Q: The target is NrdI, a bacterial protein from the Terrabacteria group, and the binder is an 82-residue minibinder.

Target sequence: MHSNVKKVTDKDVIKPVGIPFVVYFSSISNNTHRFIQKLEIENIRIPYELDQSISVNRDYVLVTPTYSGGGEYVEGAVPKQVIKFLNNKENRSFCRGVISSGNTNFGDTFGIAGPIISKKLNVPFLYQFELLGTQHDVSQIKQILFRFWEDGNNERK

Starting binder: QKTDREQAREVIRELRELFRNWRKYPVSQLPEVMRRAAELYAQIFLLVGFDEDMLDEFFEITDEFNEFMRAVSEVIREAAAQ

Where do they meet?

A: The binder's second and third helices and their connecting loop cover a target patch that includes Ala77, Ile83, Ile116 and Leu121, bordered by Lys80, Asn87, Arg92 and Lys120. All structures and binding outcomes here are computed rather than measured. Each round edits the best binder so far, called the parent sequence.

Q: Binder residues Lys2, Val11 and Val48 make no steady target contact. True or false: Lys2Leu/Val11Ile/Val48Leu would cost some binding.

A: True, predicted binding falls, so the parent sequence stays. Leu48 only grazes target Lys120, and binder Gly49 loses its backbone hydrogen bond to target Asn87. That loss may matter, but no single edit can be blamed.

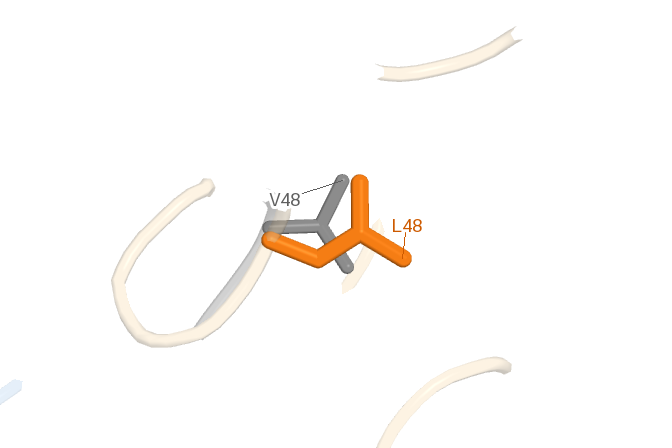
Val48Leu, with the old side chain gray and the new one orange; target residues, blue in other close-ups, are too distant to appear. The close-ups each come from a single predicted structure, whose polar contacts are dashed; only those that persist from model to model count as bonds in the text.

Q: Ala38 in helix 2 grazes target Ile112, and loop residue Gly49 has that bond to target Asn87. Would Ala38Val/Gly49Val disrupt binding?

A: No, it enhances predicted binding, and both edits are kept. Val38 rests against target Thr109 and Ile112, while Val49 retains the bond and reaches target Ile83 and Lys120. The larger nonpolar side chains probably fill spare room, though their contributions cannot be separated.

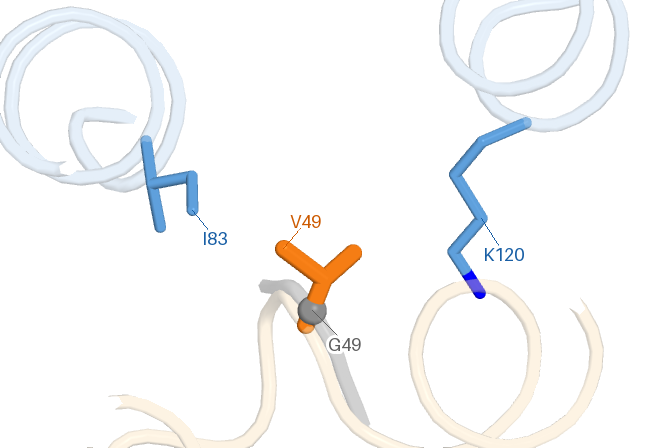
Gly49Val with target Ile83 and Lys120.

Q: Arg77 in the binder's helix 3 brushes target Tyr73. Does Arg77Ile leave binding unchanged?

A: Yes, essentially unchanged in the prediction, and the edit is not adopted. Ile77 meets target Phe106, but this peripheral contact seems to add little.

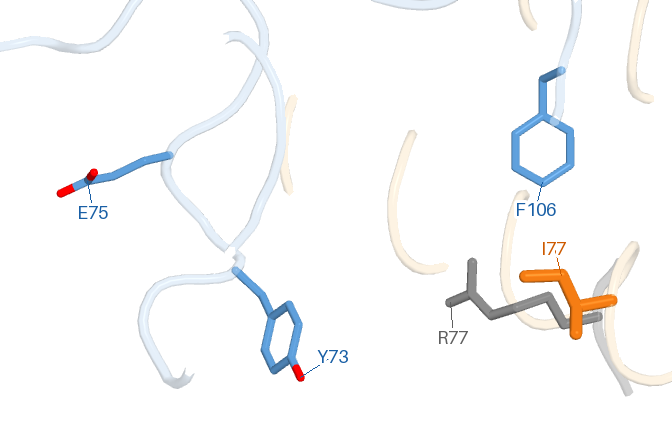
Arg77Ile with target Tyr73, Glu75 and Phe106.

Q: Gln1 has no steady contact. In helix 3, Phe58 touches target Ile83, and Phe59 touches target Lys80 and Ile83. True or false: Gln1Pro/Phe58Leu/Phe59Leu would weaken binding.

A: False; it gains predicted binding, and all three edits carry forward. Pro1 stays clear of the target, and the leucines keep the rings' partners. Binder Leu55 now reaches target Lys84, and binder Asp51 gains a backbone hydrogen bond to target Asn87. Smaller side chains may let the helix settle better, though no edit is tested alone.

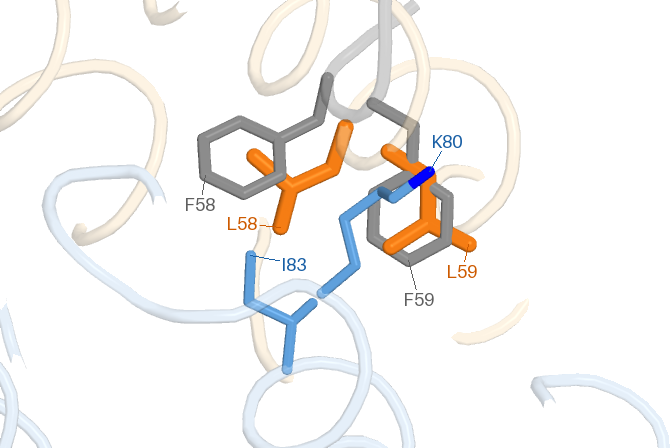
Phe58Leu and Phe59Leu with target Lys80 and Ile83.

Q: Loop residue Phe50 lies against target Arg92, Lys120 and Leu121. Leu55 touches target Lys84 and Asn87, and Leu59 touches target Lys80 and Ile83. Would Phe50Val/Leu55Gln/Leu59Val disrupt binding?

A: Yes, predicted binding is severely disrupted, and the edits are dropped. No reliable bound arrangement emerges, so new contacts are unknown. Shrinking two side chains and making another polar plausibly removes too much hydrophobic surface.

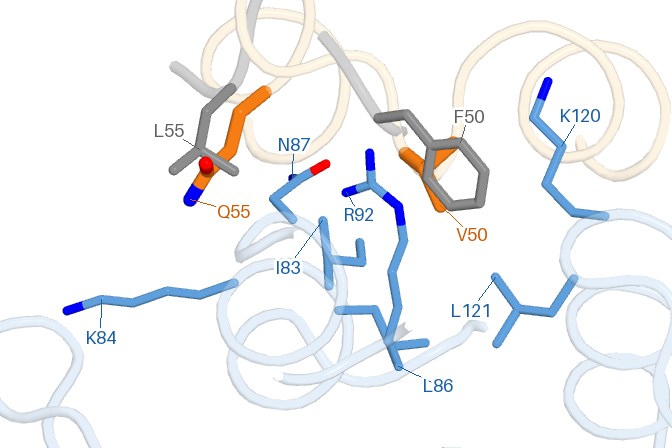
Phe50Val and Leu55Gln with target residues including Lys84, Asn87, Arg92 and Leu121.

Q: Does Phe50Leu alone, at that spot beside target Arg92, Lys120 and Leu121, leave binding unchanged?

A: No, predicted binding goes down sharply, so Phe50 stays. Leucine touches the same residues, but the binder shifts, losing Asp51's bond to target Asn87 and Leu55's contact with target Lys84. A flat ring probably fits between the long arginine and lysine side chains in a way leucine cannot.

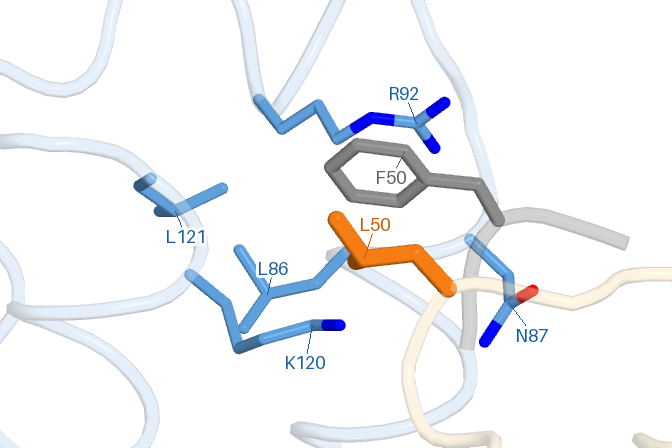
Phe50Leu with target residues including Arg92, Lys120 and Leu121.

Q: Tyr41 in helix 2 rests on target Ala77. True or false: Tyr41Trp would cost some binding.

A: False; predicted binding improves, and Trp41 joins the parent sequence. It keeps target Ala77 and adds Val78 and Ile112, while binder Leu46 gains target Ile116. The broader ring likely covers this nonpolar patch more fully.

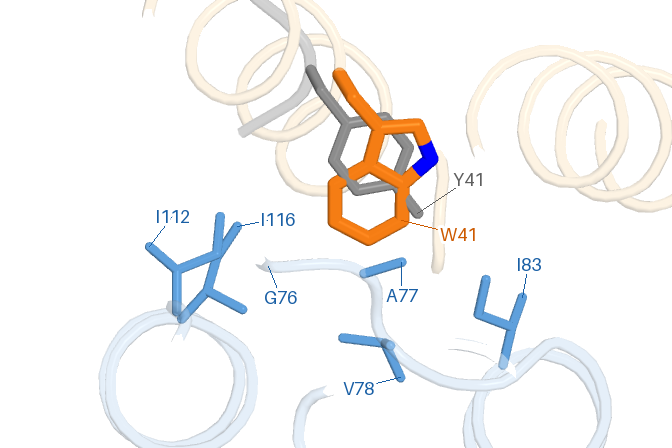
Tyr41Trp with target residues including Ala77, Val78 and Ile112.

Q: Next door, Ala42 lightly touches target Ile112 and Ile116. Would Ala42Tyr disrupt binding?

A: No, predicted binding looks undisturbed, but no better, so Ala42 remains. Tyrosine contacts target Ile112, Ala113 and Ile116 and hydrogen bonds to the Ala113 backbone. Binder Thr62 loses target Ile83, which may offset these gains.

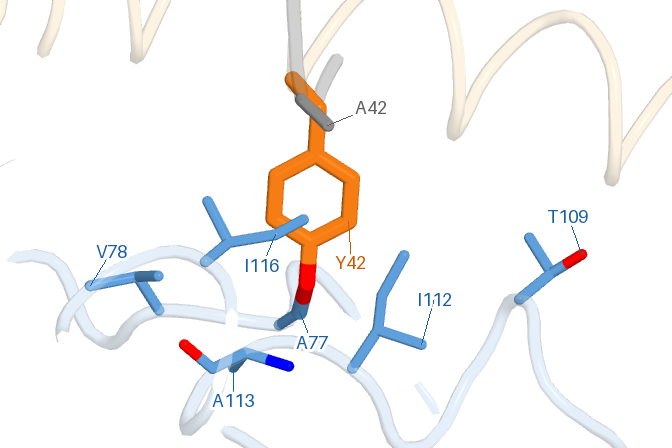
Ala42Tyr with target residues including Ile112, Ala113 and Ile116.

Q: Phe50 sits against target Arg92, Lys120 and Leu121, Asp51's backbone bonds to target Asn87, and Glu52 grazes that asparagine. Does Phe50Leu/Asp51Ser/Glu52Asp leave binding unchanged?

A: No, predicted binding drops steeply, and the parent sequence stands. Ser51 preserves the bond, but Leu50 misses target Leu121 and Asp52 has no steady partner. Given Phe50Leu's earlier result, the missing ring is the likeliest cause.

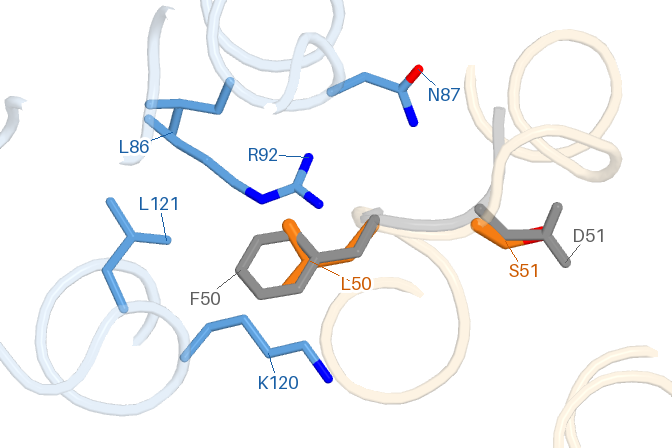
Phe50Leu and Asp51Ser with target residues including Asn87, Arg92 and Leu121.

Q: Phe65 in helix 3 touches target Ala77, and Phe50 has its usual partners. True or false: Phe50Ile/Phe65Ile would weaken binding.

A: True, much of the predicted binding is lost, and neither edit is kept. Ile50 misses target Leu121, Ile65 makes no steady contact, and binder Asp51 loses its bond to target Asn87. Isoleucine may be another poor substitute at position 50, but this round cannot separate the edits.

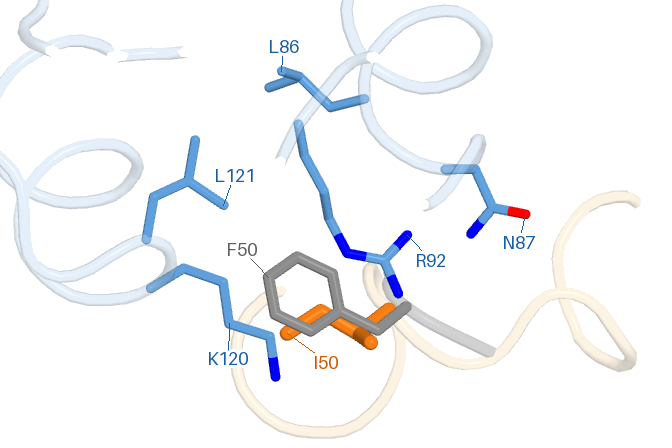
Phe50Ile with target residues including Arg92, Lys120 and Leu121.

Q: Phe45 in helix 2 spans target Val78, Ile83 and Ile116, while Leu55 touches target Lys84 and Asn87. Would Phe45Leu/Leu55Phe disrupt binding?

A: Yes, heavily in the prediction, so both are discarded. Leu45 reaches only target Ala113 and Ile116. Phe55 meets target Ile83 and Lys84, while binder Leu59 and Thr62 lose Ile83. Leucine may be too small to bridge the patch, or the new ring may crowd helix 3.

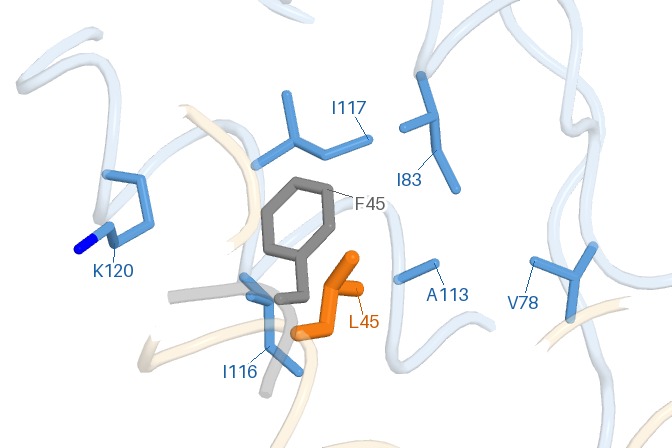
Phe45Leu with target residues including Val78, Ile83 and Ile116.

Q: Ala42 grazes target Ile112 and Ile116, Phe45 spans that same nonpolar patch, and Thr62 touches target Lys80 and Ile83. Does Ala42Leu/Phe45Asn/Thr62Trp leave binding unchanged?

A: No, predicted binding goes far down, and the parent sequence is retained. Leu42 meets target Phe110 and Gly111, and Trp62 hydrogen bonds to the target Val78 backbone. However, Asn45 makes only faint contact, the binder shifts, and its Trp41 leaves target Ala77 and Val78. A polar residue in this hydrophobic center is one suspect, and the added bulk is another.

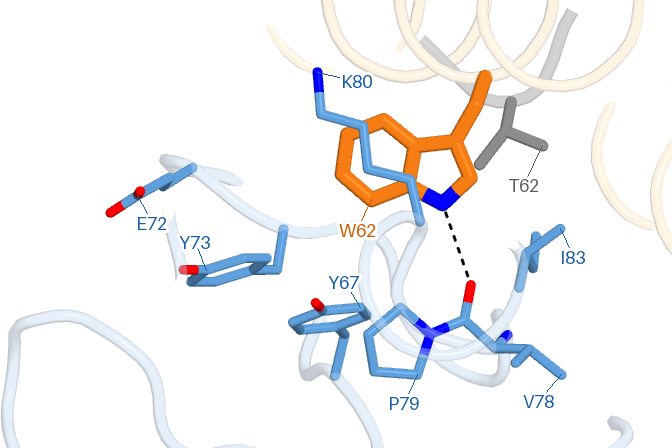
Thr62Trp with target residues including Val78, Lys80 and Ile83.

Q: Phe65 rests on target Ala77. True or false: Phe65Ile by itself would cost some binding.

A: False; predicted binding is retained, without a gain, so Phe65 stays. Isoleucine only skims target Ala77, suggesting that this contact is dispensable and that Phe50Ile drove the paired loss earlier.

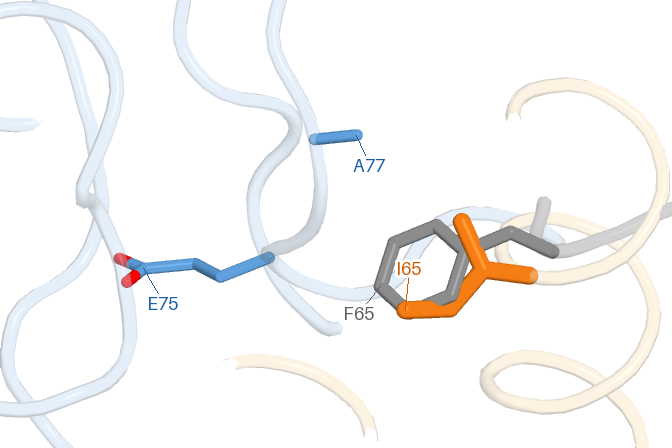
Phe65Ile with target Glu75 and Ala77.

Q: Trp41 covers target Ala77, Val78 and Ile112, and Phe50 meets target Arg92, Lys120 and Leu121. Would Trp41Leu/Phe50Trp disrupt binding?

A: Yes, predicted binding suffers greatly, and the pair is rejected. Leu41 has no steady contact. Trp50 keeps the old partners and adds target Leu86, but binder Asp51 loses its bond to target Asn87. Uncovering the patch under position 41 could explain the loss, as could an oversized ring in the loop.

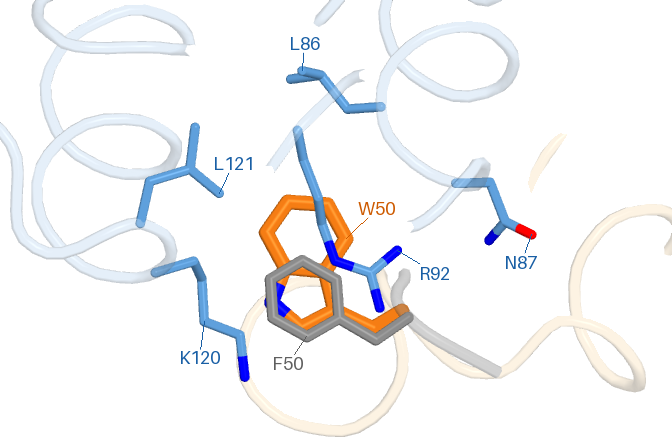
Phe50Trp with target residues including Leu86, Arg92, Lys120 and Leu121.

Q: Val38 touches target Ile112, and Glu52 brushes target Asn87. Does Val38Leu/Glu52Gln leave binding unchanged?

A: Yes, about unchanged in the prediction, and neither is adopted. Leu38 trades target Ile112 for Phe110, and Gln52 still brushes target Asn87. One nonpolar contact seems to replace another, and the charge at position 52 appears unimportant.

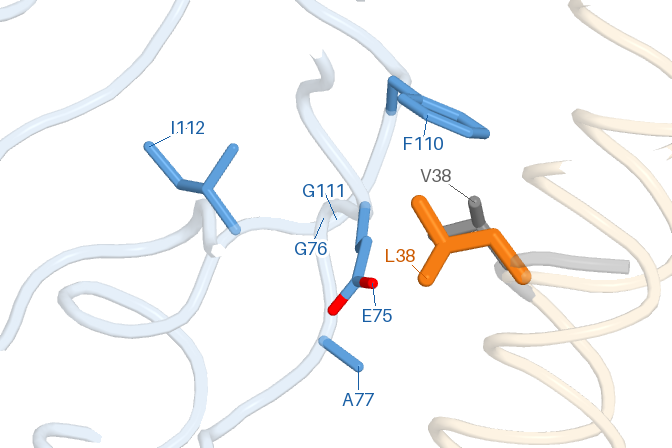
Val38Leu with target residues including Phe110 and Ile112.

Q: Binder Arg77 now has no steady target contact. True or false: Arg77Phe would weaken binding.

A: False; predicted binding holds about level, and Arg77 remains. The ring finds no steady partner either, consistent with a position outside the main interface.

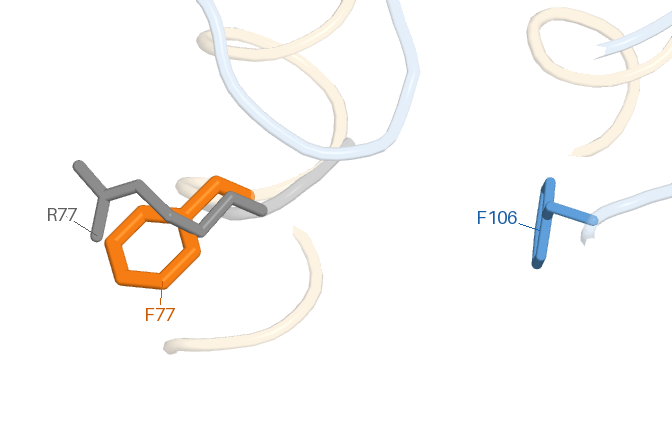
Arg77Phe with target Phe106.

Q: Phe45 spans target Val78, Ile83 and Ile116, Leu55 touches target Lys84 and Asn87, and Asp63 forms a salt bridge with target Lys80. Would Phe45Met/Leu55Phe/Asp63Asn disrupt binding?

A: Yes, predicted binding falls drastically, and the edits are dropped. No dependable bound arrangement emerges. Losing the central ring, enlarging position 55 and neutralizing the salt bridge could each contribute.

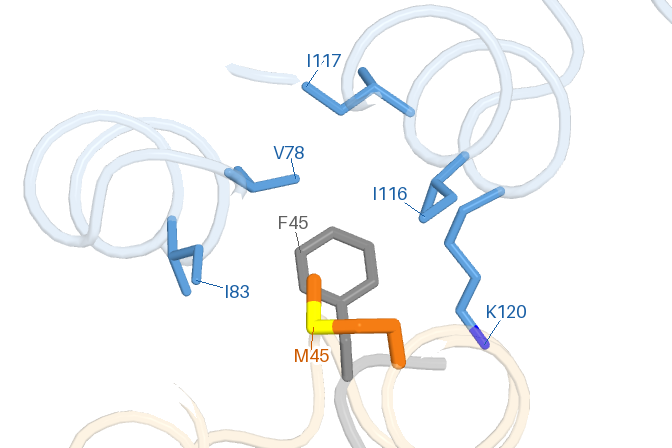
Phe45Met with target residues including Val78, Ile83 and Ile116.

Q: Which design comes out best?

A: The one carrying Gln1Pro/Ala38Val/Tyr41Trp/Gly49Val/Phe58Leu/Phe59Leu. Its predicted binding is far better than the starting binder's, and its interface is modelled with confidence.

Final sequence: PKTDREQAREVIRELRELFRNWRKYPVSQLPEVMRRAVELWAQIFLLVVFDEDMLDELLEITDEFNEFMRAVSEVIREAAAQ

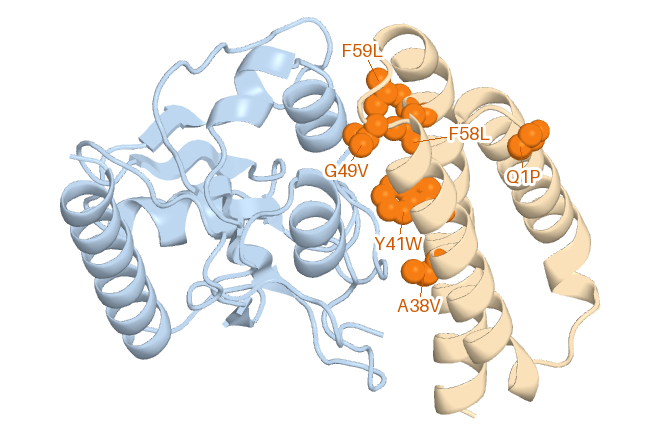
The final complex, with the target pale blue, the binder pale orange and side chains that differ from the start as orange spheres.

Q: What does this target want from a binder?

A: The predictions favor well-fitted hydrophobic side chains. The clearest cases are binder Phe50 against target Arg92, Lys120 and Leu121, and binder Trp41 over target Ala77, Val78 and Ile112. Evidence from combined edits also supports Phe45 across target Val78, Ile83 and Ile116, valines at binder positions 38 and 49, and leucines at 55, 58 and 59 along the target helix bearing Ile83.

The best model also has backbone hydrogen bonds from binder Val49 and Asp51 to target Asn87 and from binder Leu46 to target Lys120, plus a salt bridge between binder Asp63 and target Lys80.

The predictions argue against aliphatic replacements for Phe50 and, less directly, against losing the rings at binder positions 41 and 45 or placing one at 55. Extra contacts at binder positions 42 and 77 bring no expected gain, so fit at the center appears to matter more than simply touching more of the target.